# Fitting a nanobody to a Pseudomonadota phage-related protein

The site on this phage-related protein from Pseudomonadota poses a problem of mixed chemistry. It is largely helical, and its hydrophobic side chains lie among arginines, lysines and aspartate. A binder has to cover the nonpolar surface while leaving the charged groups either a partner or access to water.

Target sequence, possibly a single domain: MKRIEFRGTALVDLRDFPQSIKRDAGFQLDKVQNGLPPDDFKPMKTIGAGVVELRVRDESGAFRVVYVAKFESAIYLLHCFQKKTPKGRQA

Starting nanobody (VHH): QVQLQESGGGLVQAGGSLRLSCTTSGFTSGINSMSWFRQAPGEEREFVGAIISIVDFTDYADSVKGRFTISRDNAKNTFYLQMNSLKTEDTAVYYCAKLRNGRGFRNPEGYMYWGQGTQVTVSS

Computed backbone of the complex, before any changes:
């Protein structure tokens, strides 16, 4: 299992997510540590080789965790954010 | 080879407190999550609680919410179960367990690694 390392504000941003998002992202990162792909992700080849966008959502919105896992020593979490809501909506 | 070892069990009077430890070994990297289960004689294993430390997530069974707390030692591969306001119905063998797949974390069938268990006996 690889350890997880954080860059920039990624740790603070991840921990500021809603509880259901933190739960789901945390379990998905546990899978990635064991060498398994997450359930919902997008390769980000234009950013770099091995860069992946983990996708998680709930009723509050859509959230993203960008990481790179190609290195043997660690998984690097690069950026965590909520996608913009298209129209300040409730439904 | 991944190994989990519980410790800290024993006999305690009702209303008392006890702290269990789950020491991990055989991992090449830090562990982010751990769950606690318990089993009374003749019963199935019951979910007690879980922690995902990297995201500051915890969840507890209703029967222990507010009385039990799961935490992790930042410097070590050790997880703790702090049990306060103990009741006789808390008497059980307590296990730590590591989930391999992130779904169904309250269901013991989803767990791959288990410790040997530590006995907690709460007397009145």
């Amino acid at each position: 299992m690889k350890r997880i390392e954080f860059r920039g504000t990624a740790l603070v941003d991840l921990r500021d997510f809603p509880q259901s998002i933190k739960r789901d992202a945390g379990f998905q990162l546990d899978k990635v540590q064991n060498g398994l792909p997450p359930d919902d992700f997008k390769p980000m080849k234009t950013i770099g080789a091995g860069v992946v966008e983990l996708r998680v959502r709930d009723e509050s919105g859509a959230f993203r965790v960008v990481y790179v896992a190609k290195f043997e020593s660690a998984i690097y979490l690069l950026h965590c954010f909520q996608k913009k809501t298209p129209k300040g909506r409730q439904a | 080879q991944v190994q989990l070892q519980e410790s800290g069990g024993g006999l305690v009077q009702a209303g008392g407190s006890l702290r269990l430890s789950c020491t991990t070994s055989g991992f090449t990297s830090g562990i982010n999550s751990m769950s606690w289960f318990r089993q009374a004689p003749g019963e199935e294993r019951e979910f007690v609680g879980a922690i995902i430390s990297i995201v500051d997530f915890t969840d507890y069974a209703d029967s222990v919410k507010g009385r039990f707390t799961i935490s992790r030692d930042n410097a070590k591969n050790t997880f703790y179960l702090q049990m306060n306001s103990l009741k006789t119905e808390d008497t059980a063998v307590y296990y730590c367990a590591k989930l391999r797949n992130g779904r169904g974390f309250r269901n013991p069938e989803g767990y791959m690694y288990w410790g040997q268990g530590t006995q907690v006996t709460v007397s009145s």

All structures and binding outcomes here come from computation, and none from measurement. Residues are numbered sequentially along each chain, not by an antibody scheme. Each design makes changes to the incumbent, the best binder so far, and is compared with it.

At the start, the binder's CDR1 loop lies by the target's N-terminus, Asp30 and Gln33. CDR2 covers target residues from Leu14 to Phe27 and reaches Ile4 and Phe6, while CDR3 meets target Phe27, Asp30 and Asp39.

## Design 1

With Gly30→Asp, Ile52→Arg and Phe105→Gln, the nanobody is predicted to bind worse, and the starting design remains the incumbent. No reliable pose emerges. In the incumbent, Ile52 in CDR2 rests against target Arg23, Gly26 and Phe27, and Phe105 in CDR3 shares that ring. Polar replacements probably suit this patch poorly, especially an arginine beside target Arg23, though the three changes cannot be separated.

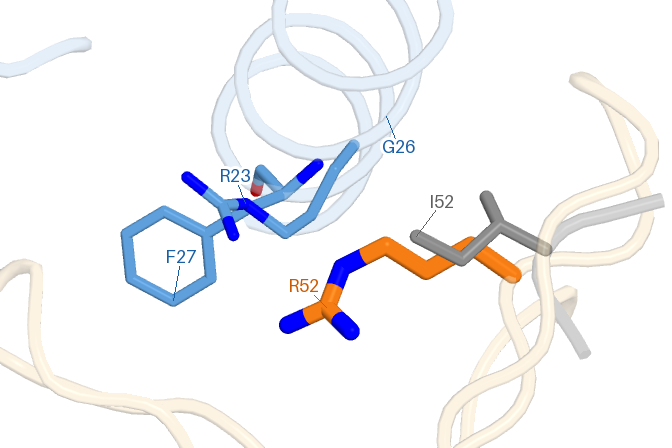
Ile52→Arg beside target Arg23, Gly26 and Phe27, with the old side chain gray, the new one orange and target residues blue. In every panel, a dashed line is a polar contact in that particular model; a bond that most other predictions lack is treated as absent in the text.

## Design 2

Ser29→Asn, Ile31→Val and Asp56→Glu come out level in the prediction and are not kept. In CDR1, Ser29 hydrogen-bonds to the backbone of target Met1 and Arg3, whereas Asn29 bonds to that of Met1 and Gln33. Binder Val31 has no lasting contact. In CDR2, Glu56 preserves the salt bridge to target Arg15, so either acid appears to fit.

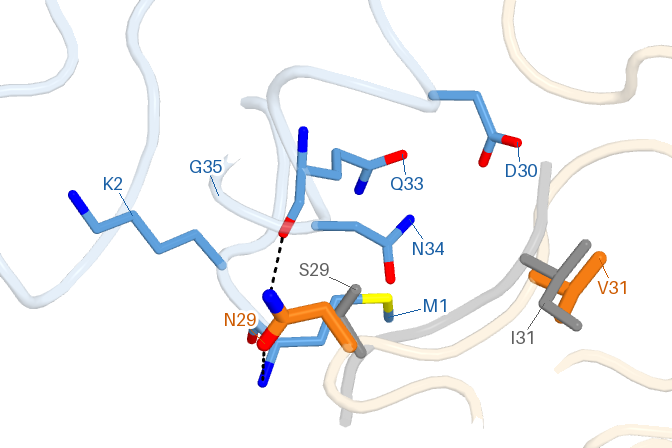
Ser29→Asn and Ile31→Val near target Met1, Gln33 and Asn34, with the old binder overlaid on the new pose.

## Design 3

Combining Ser29→Leu, Asn32→Leu and Val55→Gln puts the design far behind in the prediction. It cannot be placed confidently on the target. The leucines lack the groups through which binder Ser29 bonds to the target's N-terminal backbone and binder Asn32 to target Gln33. Glutamine brings a longer, polar side chain to where binder Val55 nestles among target Leu14, Lys22 and Gly26. Any of these may contribute.

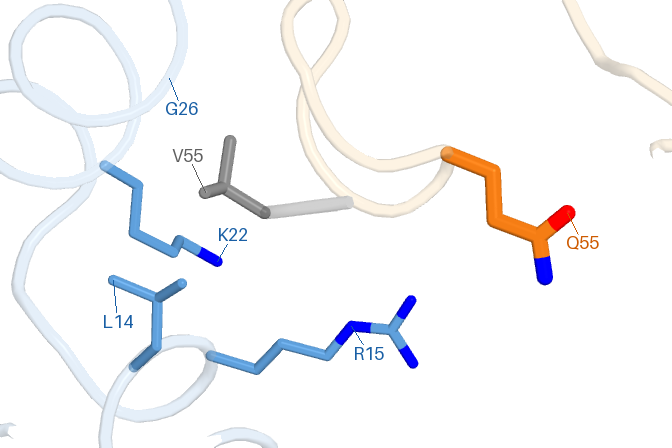
Val55→Gln among target Leu14, Arg15, Lys22 and Gly26, with the variant overlaid on the earlier pose.

## Design 4

Ser29→Arg alone is predicted to bind about as well as the incumbent, which stays. The arginine lies along target Met1, Lys2 and Arg3 and hydrogen-bonds to the backbone of target Glu72. Those contacts may be offset by the nearby positive charge of target Arg3 and the loss of binder Thr28's bond to target Met1.

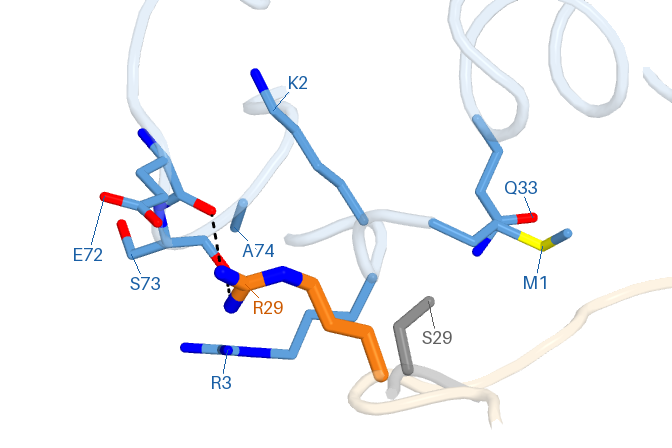
Ser29→Arg with target Met1, Lys2, Arg3 and Glu72.

## Design 5

Ile31→Leu leaves the prediction essentially unchanged and is set aside. This CDR1 isoleucine only grazes target Met1, and leucine finds no stable partner. The pose moves, bringing binder Asn32 and Leu99 against target Asp30 while CDR1 gives up contacts with target Met1 and Arg3. The gains and losses seem to cancel.

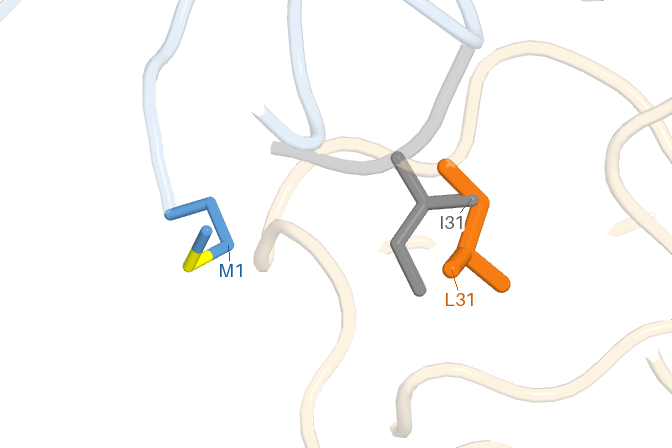
Ile31→Leu near target Met1.

## Design 6

Gly30→Asn, Ser33→Arg and Phe57→Asp together come out behind in the prediction. With no dependable new pose, only the old contacts offer clues. Binder Ser33 hydrogen-bonds to target Asp30, and arginine may be too large there despite its complementary charge. Aspartate at binder position 57 also removes a ring that lies against target Arg23.

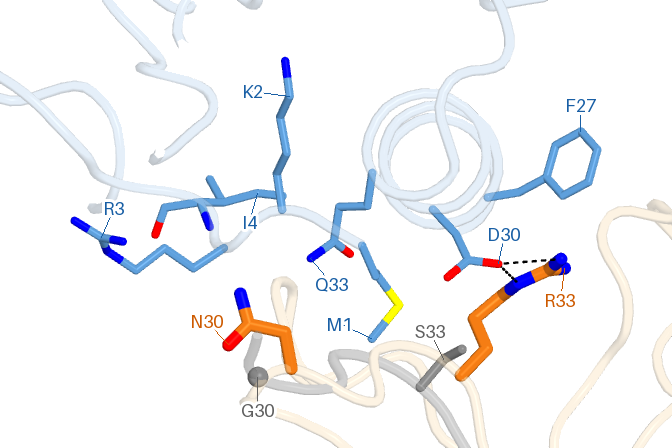
Gly30→Asn and Ser33→Arg with target Arg3, Phe27, Asp30 and Gln33.

## Design 7

The Asn32→Lys design ties with the incumbent in the prediction and is not adopted. Lysine gives up this CDR1 position's hydrogen bond to target Gln33 and makes no steady contact in return. As the binder shifts, its Leu99 reaches target Asp30 and Asn34 and its Arg100 meets target Phe27, which may compensate.

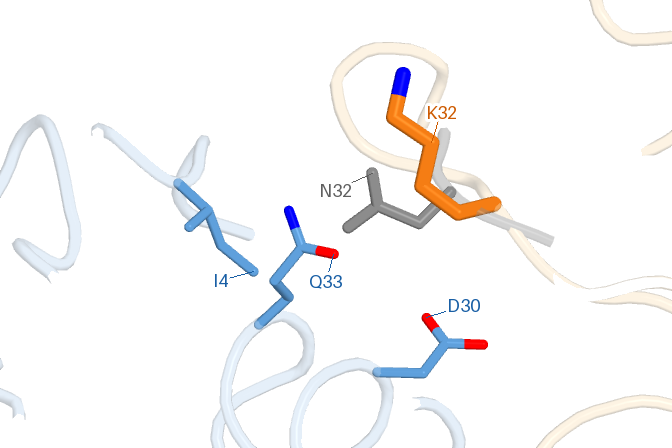
Asn32→Lys near target Ile4, Asp30 and Gln33.

## Design 8

Asp56→Met is predicted to bind neither better nor worse, so aspartate stays. Methionine still leans on target Arg15 but cannot form the salt bridge, and the backbone of binder Ser53 loses its bond to the same arginine. Binder Phe105 picks up contact with target Arg23. The charge pair at this edge of CDR2 appears dispensable.

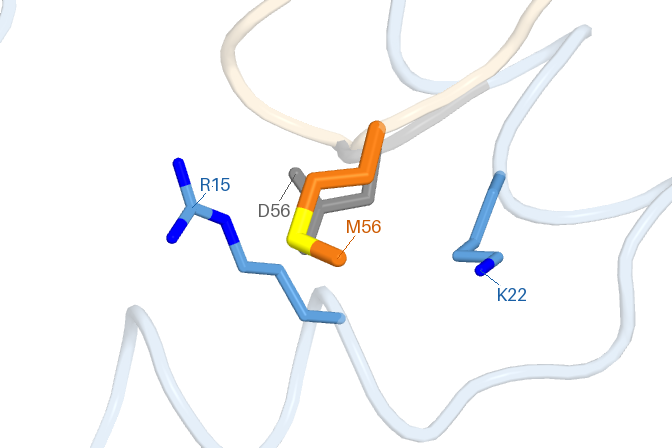
Asp56→Met beside target Arg15 and Lys22.

## Design 9

Arg100→Ser comes out ahead in the prediction and becomes the incumbent. In CDR3, the arginine has no persistent contact, and serine merely brushes target Phe27 and Lys31. The pose shifts, however, and binder Ile31 settles against target Ile4, Gly26 and Leu29, at the cost of some contacts with target Met1, Arg3 and Arg15. The benefit is probably indirect, arising from this new hydrophobic packing in CDR1.

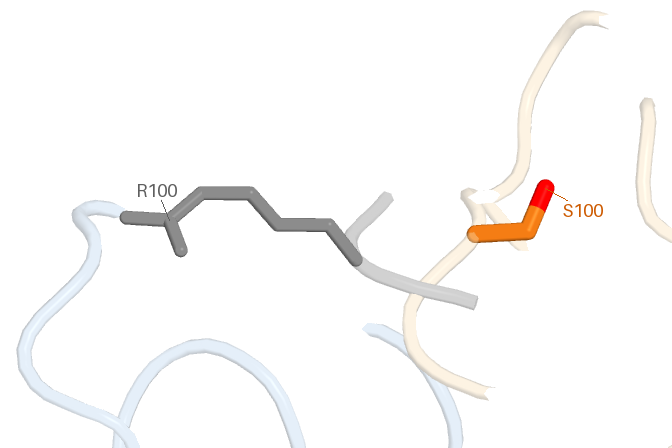
Arg100→Ser, with the old binder overlaid on the new pose and no target residue near enough to draw.

## Design 10

Ser33→Pro, Leu99→Pro and the reversion Ser100→Arg are predicted to bind better, and all three carry forward. Binder Pro33 trades serine's hydrogen bonds to target Asp30 for packing against it, and still touches target Phe27. Binder Pro99 joins it on that ring, whereas the leucine lies on target Asp30, Lys31 and Asn34.

Prolines restrict the backbone and may hold both loops in a suitable shape, but neither is tested alone here. The restored arginine has no steady partner, and serine is evidently not required in this setting.

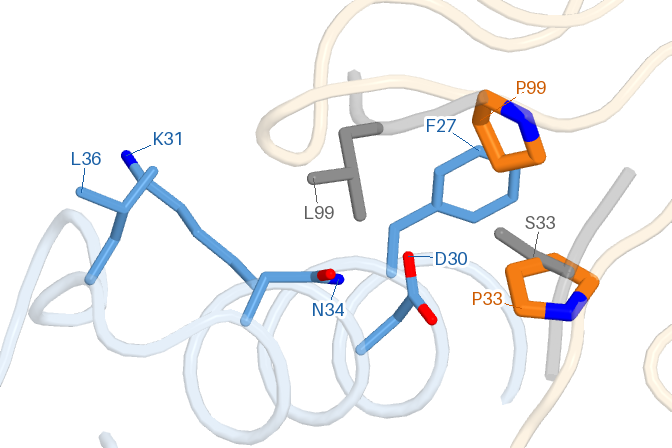
Leu99→Pro and Ser33→Pro with target Phe27, Asp30, Lys31 and Asn34.

## Design 11

With Tyr111→Asp, the design falls behind in the prediction and is dropped. This CDR3 tyrosine only skims target Phe27, and aspartate holds no contact. In CDR1, Ser29 loses its backbone bond to target Gln33 and Ile31 leaves target Asp30. The tyrosine may support the arrangement of the loops, since its own contact explains little.

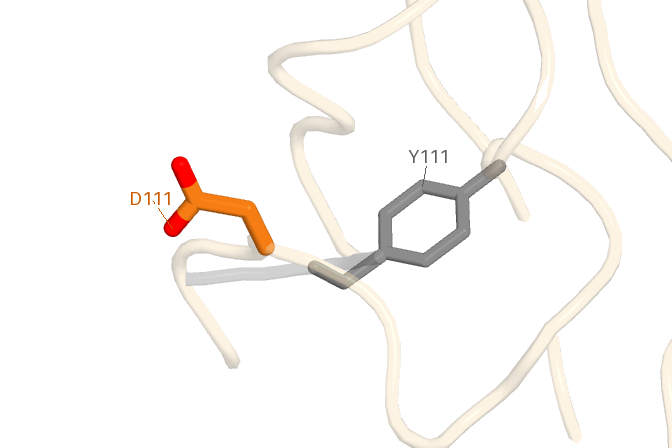
Tyr111→Asp, with the old binder overlaid on the new pose and no target residue within drawing range.

## Design 12

A design carrying Ser29→Phe, Asn32→Tyr and Gly102→Pro is predicted to bind worse than the incumbent. The new CDR1 rings add no contacts. Binder Pro102 now presses on target Arg23, Asp24 and Phe27, while binder Phe105 loses that ring and binder Ile31 loses target Asp30. The proline may displace more useful packing, though its effect is not isolated.

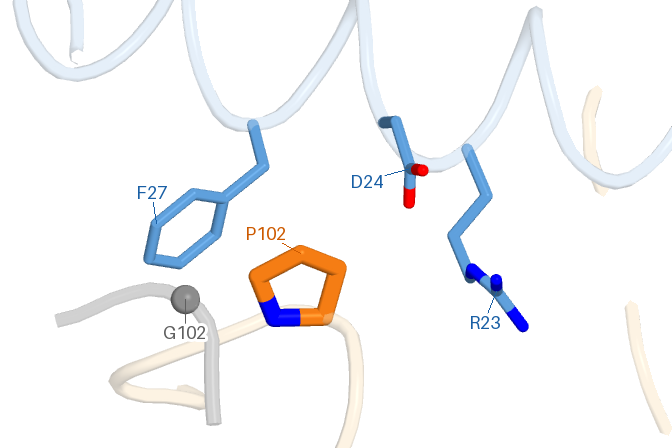
Gly102→Pro against target Arg23, Asp24 and Phe27, with the old binder overlaid on the new pose.

## Design 13

Val55→Thr, Phe57→Tyr and Phe105→Leu come out behind in the prediction, and none is kept. Each retains its predecessor's partners. Binder Thr55 adds a hydrogen bond to the backbone of target Lys22, which binder Tyr57 also touches. But the pose shifts: as CDR2 gains contacts, CDR1 loses some with target Met1, Ile4 and Gln33. The loss in CDR1 plausibly outweighs the gain.

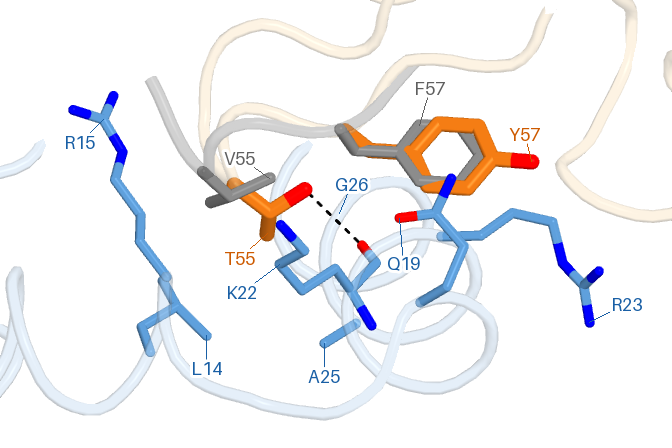
Val55→Thr and Phe57→Tyr with target Leu14, Gln19, Lys22 and Arg23.

## Design 14

After Ile52→Trp, Phe105→Gln and Tyr111→Arg, the nanobody is predicted to bind far worse. No trustworthy pose results. All three original residues border target Phe27, with binder Ile52 and Phe105 also covering target Arg23. Tryptophan may overfill the space above target Gly26, while the other changes replace aromatic surface with polar groups. Their shares of the loss are unknown.

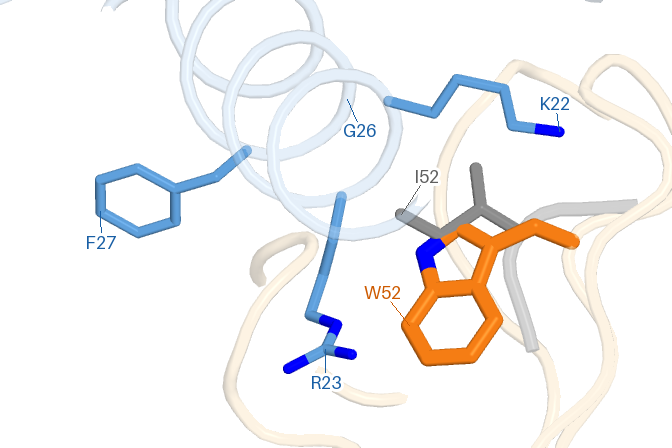
Ile52→Trp beside target Lys22, Arg23, Gly26 and Phe27.

## Design 15

Pro33→His on its own lands far behind in the prediction, so proline stays. Histidine touches the same target residues, Phe27 and Asp30, but CDR1 rearranges. Binder Ile31 leaves target Ile4 for Met1, and the backbone bond to target Gln33 passes from binder Ser29 to Gly30. Position 33 seems to need a compact residue, which would also fit the result with arginine in design 6.

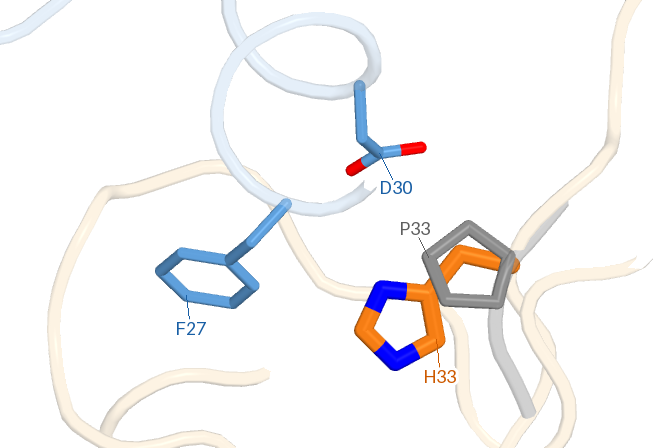
Pro33→His against target Phe27 and Asp30.

## Design 16

Phe105→Ile draws level in the prediction, leaving the incumbent in place. Isoleucine covers target Arg23 and Phe27 as phenylalanine does. This suggests that nonpolar bulk is enough at this CDR3 position, with no need for ring stacking.

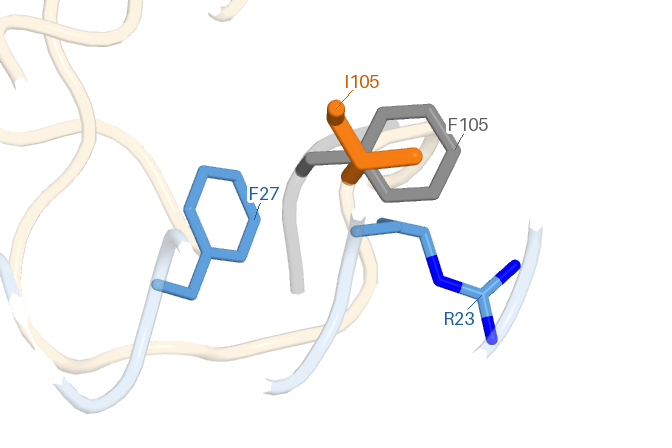
Phe105→Ile against target Arg23 and Phe27.

## Design 17

Predicted binding is about the same with Thr28→Gln, which is not carried forward. Both side chains rest on target Met1 at the edge of the site, and the longer amide finds no additional partner.

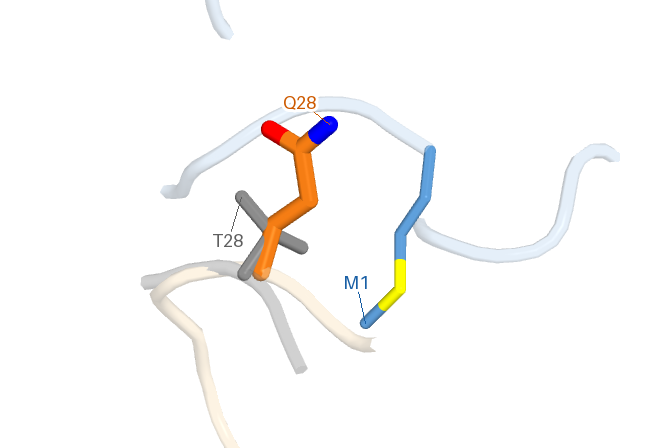
Thr28→Gln beside target Met1.

## Design 18

Thr28→Tyr also comes out even in the prediction, and threonine remains. Tyrosine does not maintain the contact with target Met1. Together with the glutamine result, this implies that the side chain at binder position 28 contributes little.

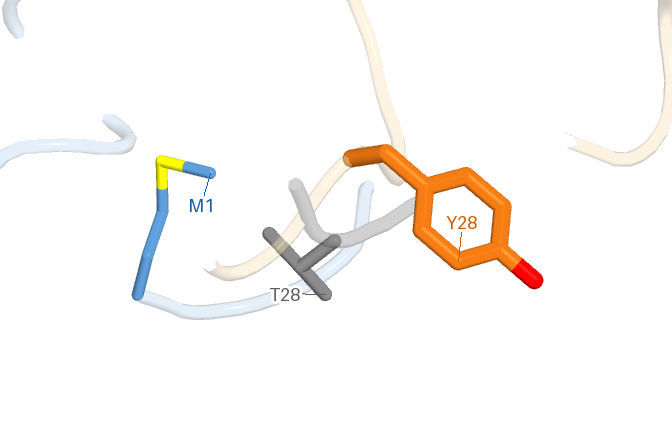
Thr28→Tyr beside target Met1.

## Design 19

Ser29→Glu, Met34→Ile and Phe105→Met come out far ahead in the prediction, and all are kept. Binder Glu29 retains the backbone bond to target Gln33 and adds a backbone-to-backbone hydrogen bond with target Ile4, on a strand. Binder Met105 still covers target Arg23 and Phe27, and binder Ile34, like the methionine it replaces, has no steady target contact. Elsewhere, binder Thr28 gains target Lys2 and binder Arg100 gains target Asn34.

Glutamate may suit the target's basic N-terminus, although no salt bridge appears, and isoleucine may shape CDR1 from within. No single change can be credited.

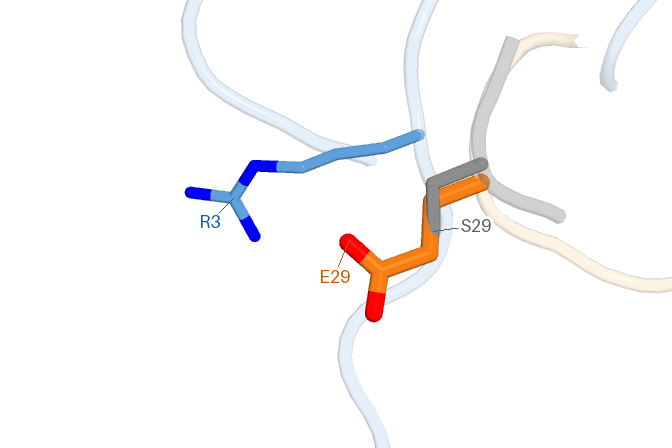
Ser29→Glu near target Arg3.

## What the target asks of a binder

Design 19 is the best overall and is predicted to bind far better than the start, with a confidently modelled interface. It carries Ser29→Glu, Ser33→Pro, Met34→Ile, Leu99→Pro and Phe105→Met.

Final sequence: QVQLQESGGGLVQAGGSLRLSCTTSGFTEGINPISWFRQAPGEEREFVGAIISIVDFTDYADSVKGRFTISRDNAKNTFYLQMNSLKTEDTAVYYCAKPRNGRGMRNPEGYMYWGQGTQVTVSS

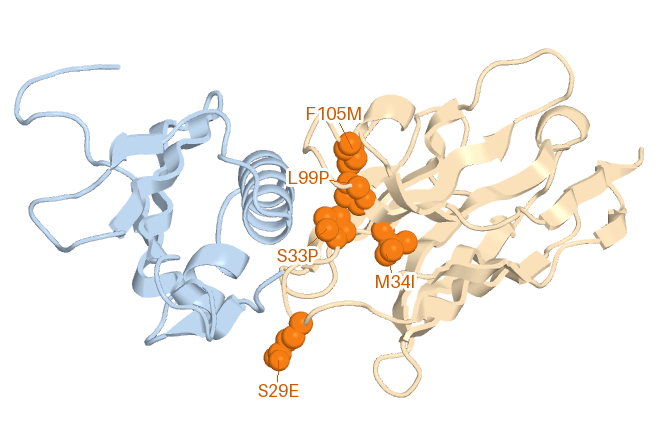
The final complex, with the target pale blue, the binder pale orange and side chains that differ from the start as orange spheres.

The predictions favor a nonpolar collar around target Phe27, formed by binder Pro33, Ile52, Pro99 and a hydrophobic residue at 105, which need not be aromatic. Aliphatic side chains extend the interface: binder Ile31 on target Ile4, Gly26 and Leu29, binder Ile54 on target Phe6 and Leu11, and binder Val55 on target Leu14 and Lys22.

Polar recognition comes mostly from the binder's backbone, which bonds to target Ile4, Arg15, Gln19, Lys22, Gln33 and Asn34. Binder Lys98 pairs with target Asp30, though neither it nor Ile54 is ever varied. Glu29, Ile34 and Met105 are favored as a set, while binder positions 28 and 56 look tolerant.

The predictions argue against a bulky residue at binder position 33 and aspartate at 111. Less certainly, because the evidence comes from combined changes, they disfavor large or charged residues at 52 and polar ones at 55 and 105. They favor keeping CDR1 seated against the target's strand and helix over adding contacts elsewhere at its expense.